Nanobody variants against a fatty acid synthase-like protein from Wasmannia auropunctata

Target sequence (possibly a single domain of the protein): LDNHILAYRRYYCHKDKSYIILGGLGGFGLELTDWLIFRGARNVVLISRTGIKNGYQRMKVQLWKSYGVNVLIIKDIDVANIQDCEYLLRTAEKEGPVDAIFNLGVVLKDSVLKNQTAETFAESF

Starting nanobody (VHH, 115 residues): QVQLVESGGGLVQAGGSLRLSCAASGFSVSINRMAWYRQAPGKEREWVAAINPGIGDPKYADSVKGRFTISRDNAKNTVYLQMNSLKPEDTAVYYCYVRLEGEYWGQGTQVTVSA

In silico complex, binder last:
Amino acid sequence: LDNHILAYRRYYCHKDKSYIILGGLGGFGLELTDWLIFRGARNVVLISRTGIKNGYQRMKVQLWKSYGVNVLIIKDIDVANIQDCEYLLRTAEKEGPVDAIFNLGVVLKDSVLKNQTAETFAESF
Amino acid sequence: QVQLVESGGGLVQAGGSLRLSCAASGFSVSINRMAWYRQAPGKEREWVAAINPGIGDPKYADSVKGRFTISRDNAKNTVYLQMNSLKPEDTAVYYCYVRLEGEYWGQGTQVTVSA
Repeated sequence: LDNHILAYRRYYCHKDKSYIILGGLGGFGLELTDWLIFRGARNVVLISRTGIKNGYQRMKVQLWKSYGVNVLIIKDIDVANIQDCEYLLRTAEKEGPVDAIFNLGVVLKDSVLKNQTAETFAESF
Repeated sequence: QVQLVESGGGLVQAGGSLRLSCAASGFSVSINRMAWYRQAPGKEREWVAAINPGIGDPKYADSVKGRFTISRDNAKNTVYLQMNSLKPEDTAVYYCYVRLEGEYWGQGTQVTVSA
């Protein structure tokens, strides 16, 4: 599907790869995750300081899982710590080769069609 | 308490078939990605197959595509690996795997394929 259908320059996620979202249970994180799943993602790794803390987050995660999406939530990752970053990448790779990492605290200036951050998305509101 | 218990391994001649089972407890196989890994003597543990939650979406290592089939039975909370057209290079200890808050592995089941 990936290379045979691209007659237009549109972002597609690969069902066999994994997508990491730092801050993934925040409001923008949930919206970005919805969008990635809509575009074909089936393995998502959400980094959250607290984990699931409200009914809306729980409902979204349960809904995604019902669609066949592997949703992994990892708490207590410090991205300034290289050992935590290595742990995160190794963990995510077991869910599928990592295709993208979205850091919702970092604005990417030179976004391509398939590399948007939630913070860049929120600023476009 | 999370447990994974593999069974169904054994000795089989090349070209034969085996079906491995992984009985899970303490979590639901229906809403978690389940995987099989294997480790041959002197080698590192390698991924073999995985199945995503819900309707599934099986994926296989290139070395086993077309010969192995991963499946699950949600009522029995059990994951299966059907292994057909076995080769001596499939000889390994096979492990069931799930990632929840941490990694969980079964004890492993030995598969030996004789020439």

Residues were numbered sequentially along each chain, without an antibody numbering scheme. The site on the target comprised helical residues (K65, S66, Y67, Y87, T91, K94 and E95), strand residues (N43, N70, L72, I73 and I74) and loop residues (K15, D16, R42, G68, V69 and G96). It thus offered a mixture of charged side chains, amides, backbone groups and nonpolar surface.

All structures and binding effects described here were predicted by a model, and experiments might show otherwise. Each variant carried one mutation in the nanobody and was compared with the baseline, the best design up to that point, which was initially the starting sequence.

Variant 1. Y97D, in CDR3, was expected to be a much weaker binder than the baseline. The original tyrosine lay against target K94, whose long aliphatic stem is a good partner for an aromatic ring. With aspartate, the model could not place the nanobody reliably. Although a carboxylate can pair with lysine, this short side chain probably could not replace the broad surface of the ring.

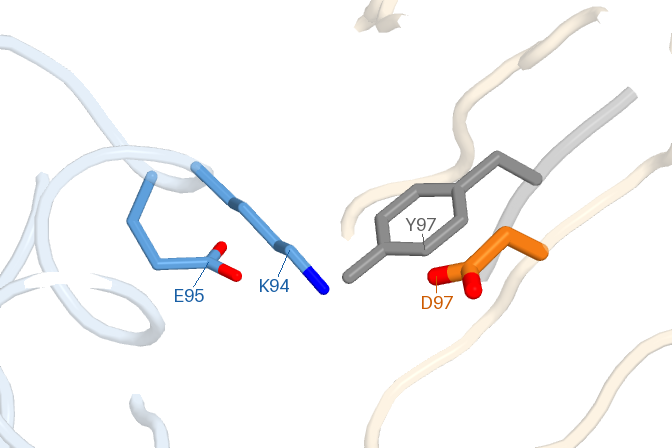
Y97D near target K94 and E95, with the old side chain in gray, the new one in orange and target residues in blue. These views use one predicted model apiece and draw its polar contacts as dashes; the text counts only contacts that most of the models share.

Variant 2. R99V, also in CDR3, gave a far weaker predicted binder. The arginine had rested on target L72 and T91 and formed a hydrogen bond with target Y87. No dependable complex was obtained with valine. It is hydrophobic enough to suit a leucine neighbor, but it presumably lacked the reach to cover this patch, and its side chain cannot form hydrogen bonds.

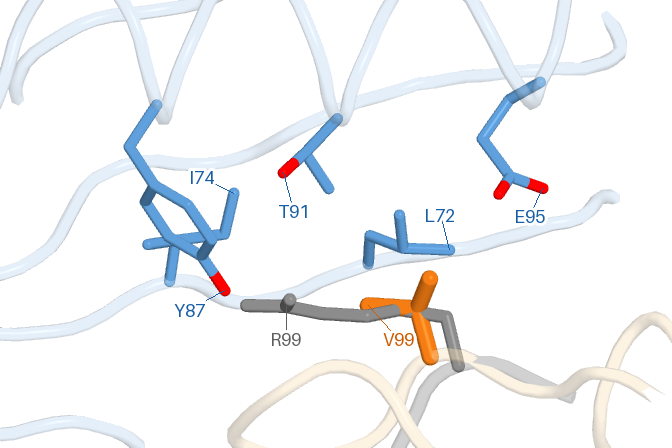
R99V with target L72, I74, Y87, T91 and E95.

Variant 3. With P53Q in CDR2, the nanobody was expected to bind much more weakly. The proline sat against target V69 and N70, whereas the position of the glutamine variant on the target was uncertain. Proline provides a compact nonpolar surface and restricts the backbone, and a longer, flexible, polar residue may have disturbed both the fit and the shape of the loop.

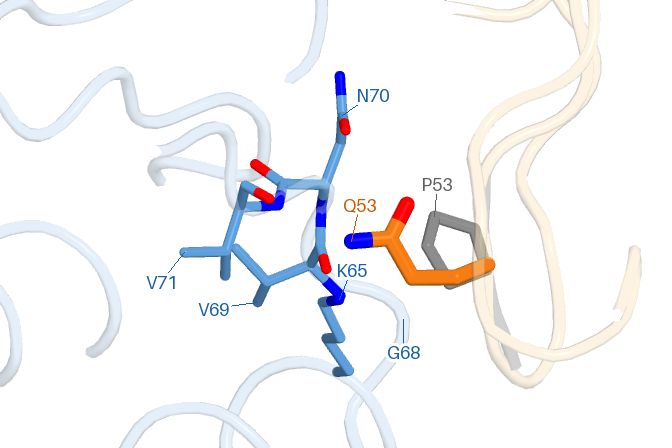
P53Q laid onto the pose of the earlier design, with target K65, G68, V69, N70 and V71.

Variant 4. N52S, in CDR2, caused a large drop in predicted binding. The asparagine had made hydrogen bonds to the backbone of target R42 and to target N43, and the serine variant had no well-defined binding mode. An amide can donate and accept through separate atoms, so the shorter hydroxyl side chain was probably unable to bridge the same partners.

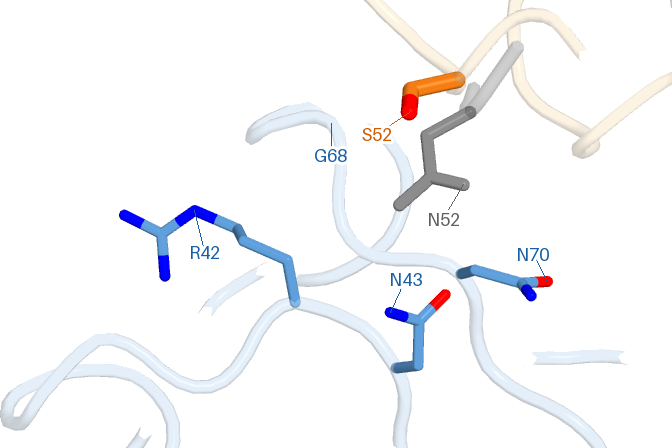
N52S with target R42, N43, G68 and N70.

Variant 5. Y97M was expected to be a far weaker binder. The tyrosine's contact with target K94 was given up, and no trustworthy arrangement of the complex emerged. Methionine is fairly large and nonpolar, so hydrophobicity alone seemed insufficient here. The flat, rigid shape of the ring may have been what suited the lysine.

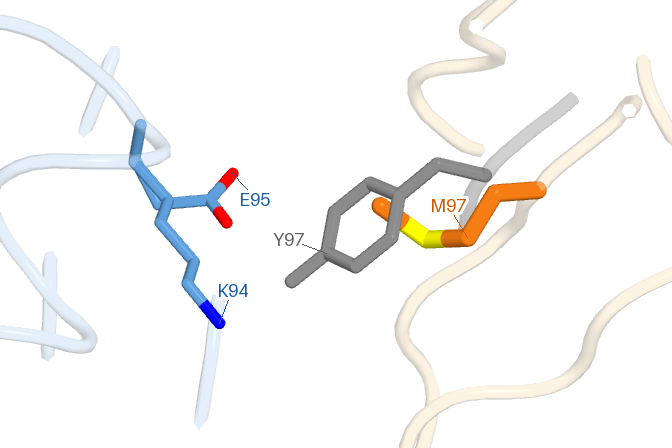
Y97M with target K94 and E95.

Variant 6. For R99I, the prediction was a much weaker binder. As with valine, the model found no reliable complex to replace the one in which arginine met target L72, T91 and Y87. Isoleucine adds a carbon but is still branched close to the backbone and has no polar tip. The two results suggested that this position needed greater reach, a hydrogen-bonding group, or both.

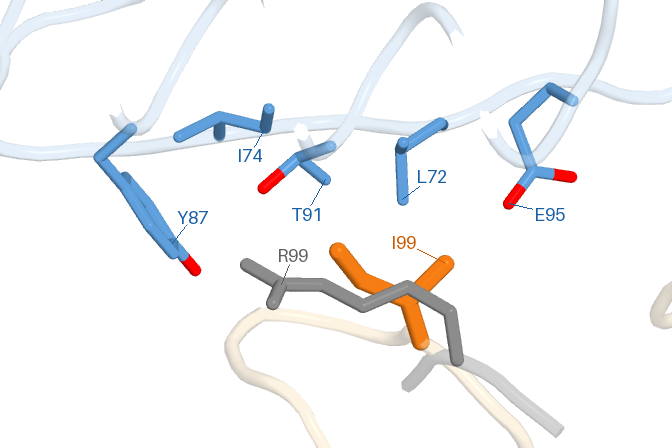
R99I with target L72, I74, Y87, T91 and E95.

Variant 7. Y97N was expected to be a weaker binder, though by a smaller margin than the aspartate and methionine variants. Unlike the tyrosine on target K94, the asparagine kept no persistent contact with the target. Nanobody R99 also lost its hydrogen bond to target Y87 and lay close to the like charge of K94. The ring may therefore have helped organize neighboring CDR3 contacts as well as making its own.

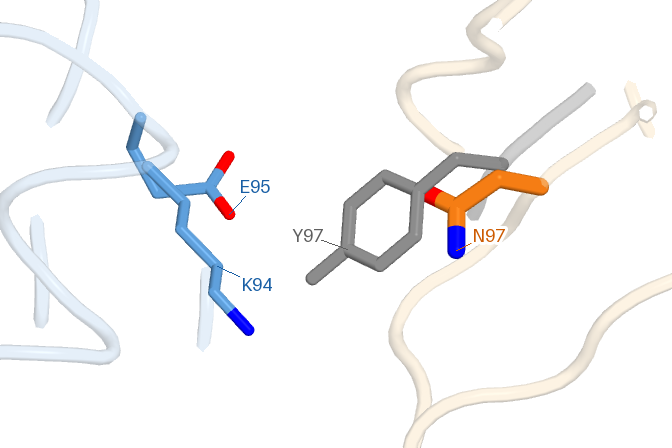
Y97N with target K94 and E95.

Variant 8. K59P, in CDR2, was predicted to weaken binding greatly. The lysine had lain against target D16 and hydrogen-bonded to its backbone, while the proline variant could not be positioned with any certainty. Proline removes a long, positive side chain next to an acidic residue and also lacks a backbone NH. Either the lost contact or a distorted nanobody backbone could have been responsible.

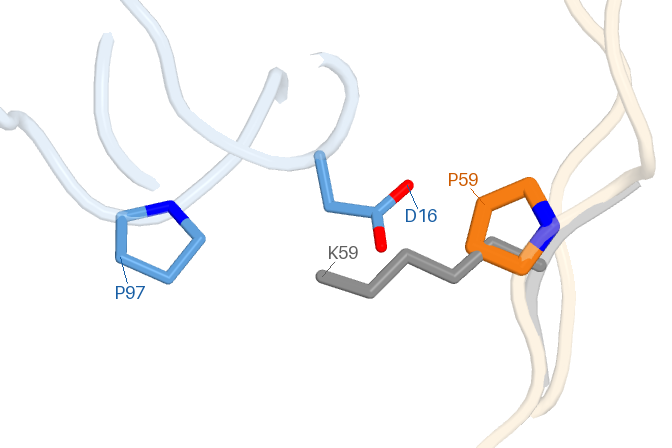
K59P laid onto the pose of the earlier design, with target D16 and P97.

Variant 9. R33H, in CDR1, was expected to make the nanobody a much weaker binder. The arginine linked several parts of the site: it hydrogen-bonded to target N43, lay against target N70 and E95, and formed a salt bridge with E95. The histidine variant gave no credible complex. Being shorter and mostly uncharged at neutral pH, histidine was unlikely to serve all these roles.

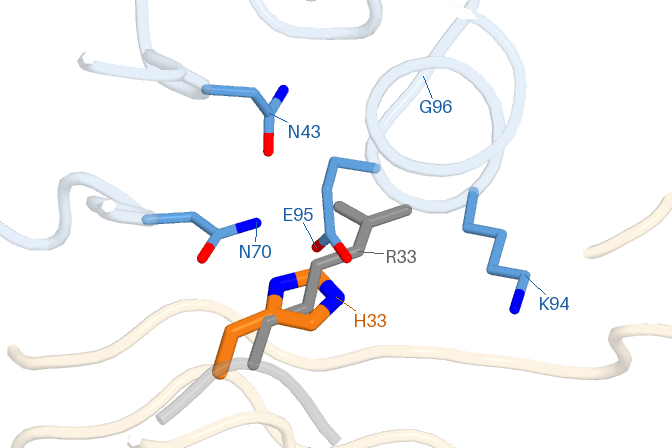
R33H with target N43, N70, K94, E95 and G96.

Variant 10. N32D, in CDR1, was expected to bind about as well as the baseline and was not retained. The asparagine only grazed target K65, whereas the aspartate formed a salt bridge with it, and nanobody I55 gained a contact with target Y67. These additions did not account for the unchanged outcome. One possibility is that the ion pair only repaid the cost of drawing its charges away from water.

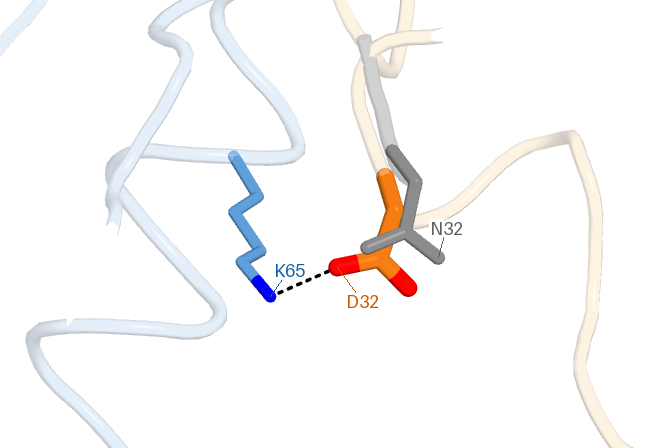
N32D with target K65.

Variant 11. Predicted binding fell sharply with R33N. The arginine's interactions with target N43, N70 and E95 gave way to an unresolved binding mode. Asparagine can still form hydrogen bonds, but it is short and neutral, which suggested that polarity alone could not span the gap between N43 and E95.

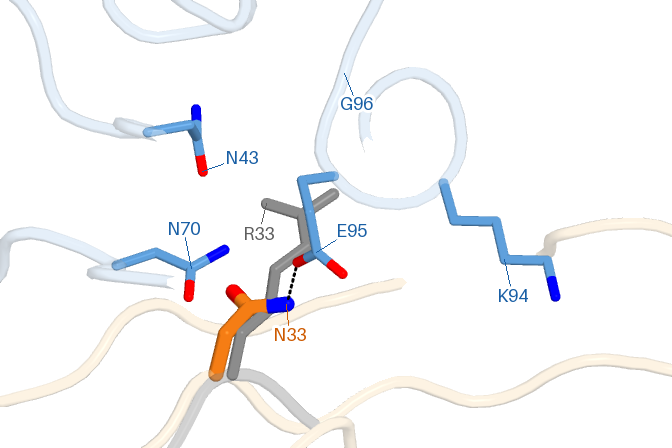
R33N with target N43, N70, K94, E95 and G96.

Variant 12. R33L was likewise expected to be a far weaker binder. The model did not settle on a placement for this variant. Leucine might mimic the aliphatic part of arginine beside target N70, but it can supply neither the hydrogen bond to target N43 nor the salt bridge to target E95, and it probably left these polar groups without a partner.

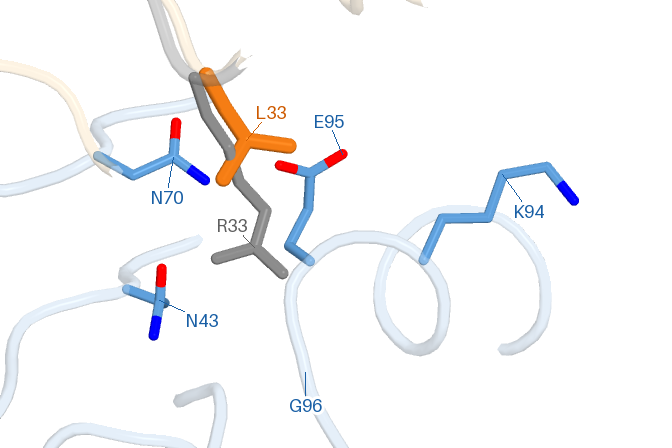
R33L laid onto the pose of the earlier design, with target N43, N70, K94, E95 and G96.

Variant 13. I31Q, in CDR1, was expected to be a stronger binder and became the baseline. The isoleucine had made only marginal contact with target K65, whereas the glutamine formed a backbone hydrogen bond with that residue. Elsewhere, nanobody I55 came to rest on target Y67, and nanobody D57 lost its salt bridge to target K15. Because the Y67 contact had also appeared with N32D to no net effect, the new hydrogen bond and a better polar match near K65 were the likelier sources of the gain.

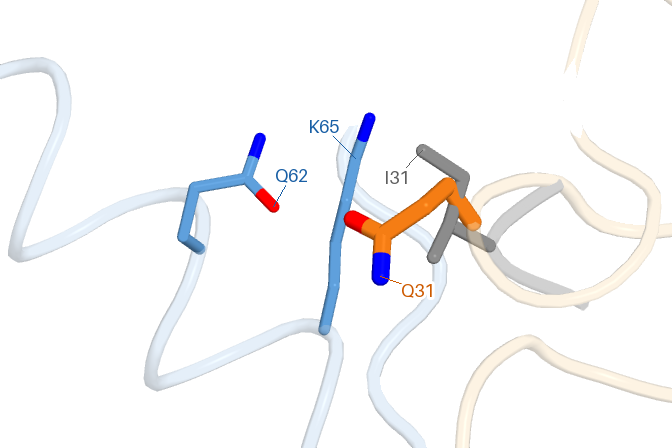
I31Q with target Q62 and K65.

Variant 14. I55Y, in CDR2, left predicted binding essentially unchanged, so the I31Q baseline was kept. The isoleucine lay against target Y67, while the tyrosine merely brushed target S66, Y67 and G68. Nanobody R33 also lost a hydrogen bond to the backbone of target E95. The larger ring apparently found no snug fit, and the position seemed tolerant of a change in size.

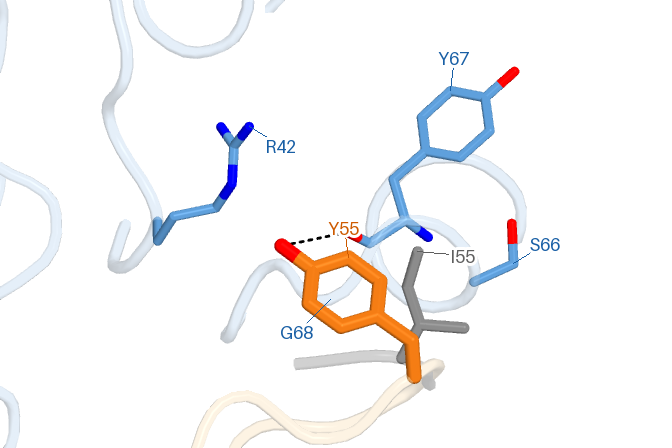
I55Y with target R42, S66, Y67 and G68.

Variant 15. With D57E in CDR2, the nanobody was expected to be a stronger binder, and I31Q/D57E became the baseline. The aspartate no longer had a lasting contact with the target, but glutamate restored the salt bridge to target K15. Nanobody I55 also gained a hydrogen bond between its backbone and that of target S66. The extra methylene probably let the same negative charge reach the lysine while the loop settled against the target.

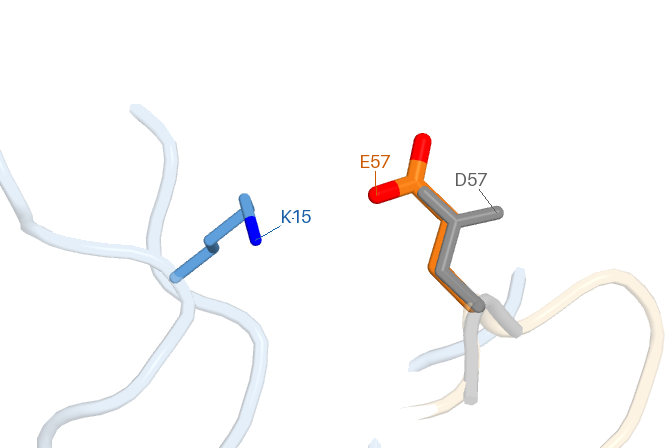
D57E with target K15.

Variant 16. N52Q gave a weaker predicted binder and was discarded. In this baseline, the asparagine hydrogen-bonded to target N43 and to the backbones of target R42 and G68, and it also touched target N70. Glutamine kept the bonds to R42 and N43 but lost the G68 and N70 contacts. Nanobody R33 lost its bond to N43, and nanobody K59 exchanged its hydrogen bond to the backbone of target D16 for a salt bridge with that residue. Taken with N52S, this suggested that the polar network required an amide of just the length of asparagine.

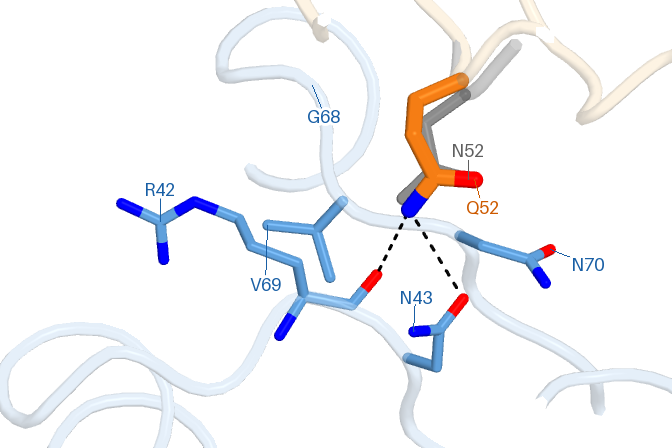
N52Q with target R42, N43, G68, V69 and N70.

Variant 17. R33Y was expected to be a much weaker binder than the baseline. The arginine had still engaged target N43, N70 and E95, and no reliable complex was found with tyrosine. This residue has considerable length and a hydrogen-bonding tip, but it is rigid and neutral. Like histidine, asparagine and leucine, it pointed to a need for a long, positively charged side chain opposite E95.

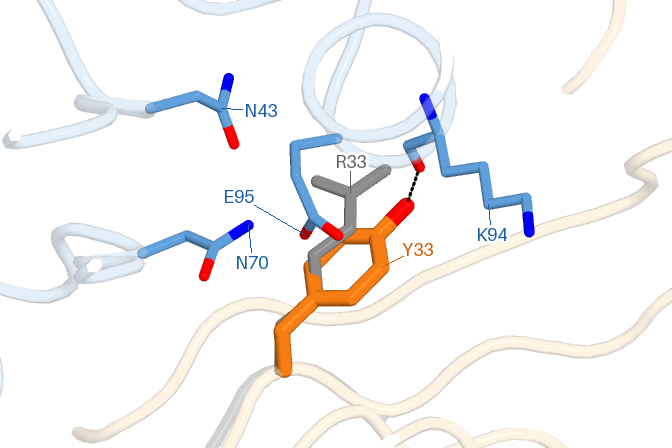
R33Y with target N43, N70, K94 and E95.

Variant 18. A large loss of binding was predicted for P53R. The proline now nestled against target K65, V69 and N70, whereas the arginine variant had no dependable placement. Repulsion from K65 may have contributed, but neutral glutamine had fared similarly. Crowding or loss of the proline's backbone constraint was therefore the more general explanation.

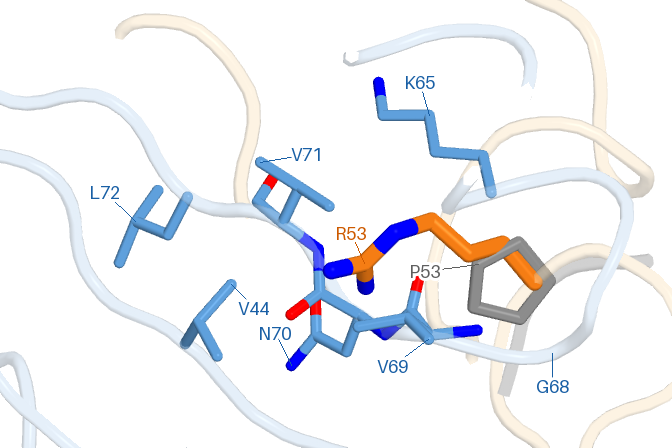
P53R laid onto the pose of the earlier design, with target V44, K65, G68, V69, N70, V71 and L72.

Variant 19. R99Y was expected to be a stronger binder and was carried forward. In the baseline, the arginine touched target L72 and hydrogen-bonded to target Y87. Tyrosine preserved both interactions and extended the contact to target I74 and T91. Nanobody R33 gained a hydrogen bond to the backbone of target K94, while nanobody K59 lost its bond to the backbone of target D16. A positive charge was evidently dispensable here. Unlike valine or isoleucine, tyrosine appeared to combine broad nonpolar coverage with a polar tip able to reach Y87.

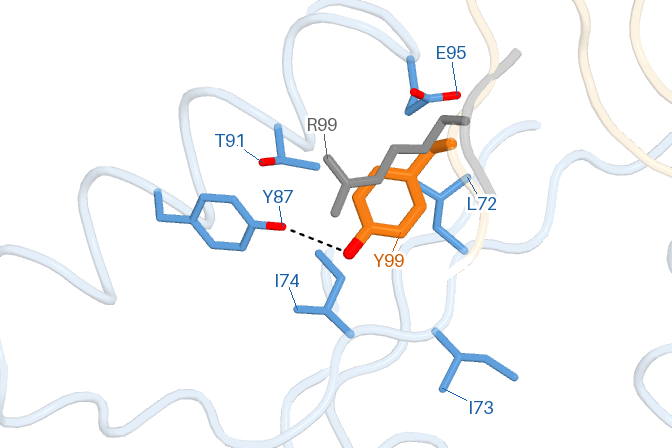
R99Y with target L72, I73, I74, Y87, T91 and E95.

The best design overall was I31Q/D57E/R99Y. It was expected to be a much stronger binder than the starting nanobody, and its interface was predicted with confidence.

Final sequence: QVQLVESGGGLVQAGGSLRLSCAASGFSVSQNRMAWYRQAPGKEREWVAAINPGIGEPKYADSVKGRFTISRDNAKNTVYLQMNSLKPEDTAVYYCYVYLEGEYWGQGTQVTVSA

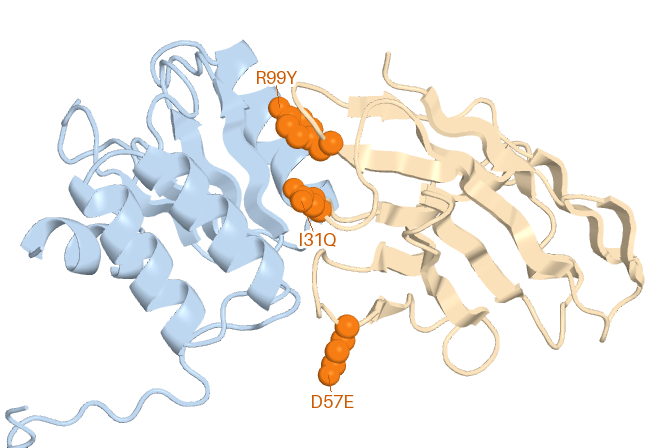
The final complex, with the target in pale blue, the nanobody in pale orange and the side chains that differ from the start as orange spheres.

On this target, the predictions favored a polar network built on nanobody R33 and N52. Position 33 called for the length and charge of arginine to link target N43 with E95, and position 52 for asparagine to meet N43 and the backbones of target R42 and G68. Next to these, the compact P53 fitted against target K65, V69 and N70. In CDR3, the predictions favored tyrosine at both 97 and 99. Y97 lay against target K94, which nanobody E103 and framework W105 also contacted in the final complex, while Y99 covered target L72, I74 and T91 and hydrogen-bonded to Y87.

Around this core, the predictions favored glutamine at 31 near target K65 and retention of K59, which ended in a salt bridge with target D16. Glutamate was preferred to aspartate at 57, although its salt bridge to target K15 was not among the steady contacts of the final complex. Aspartate at 32 and tyrosine at 55 brought no predicted benefit. The changes to avoid, according to the predictions, were neutral residues at 33, shorter or longer side chains at 52, long polar residues at 53, proline at 59, loss of the ring at 97, and short branched hydrophobic residues at 99.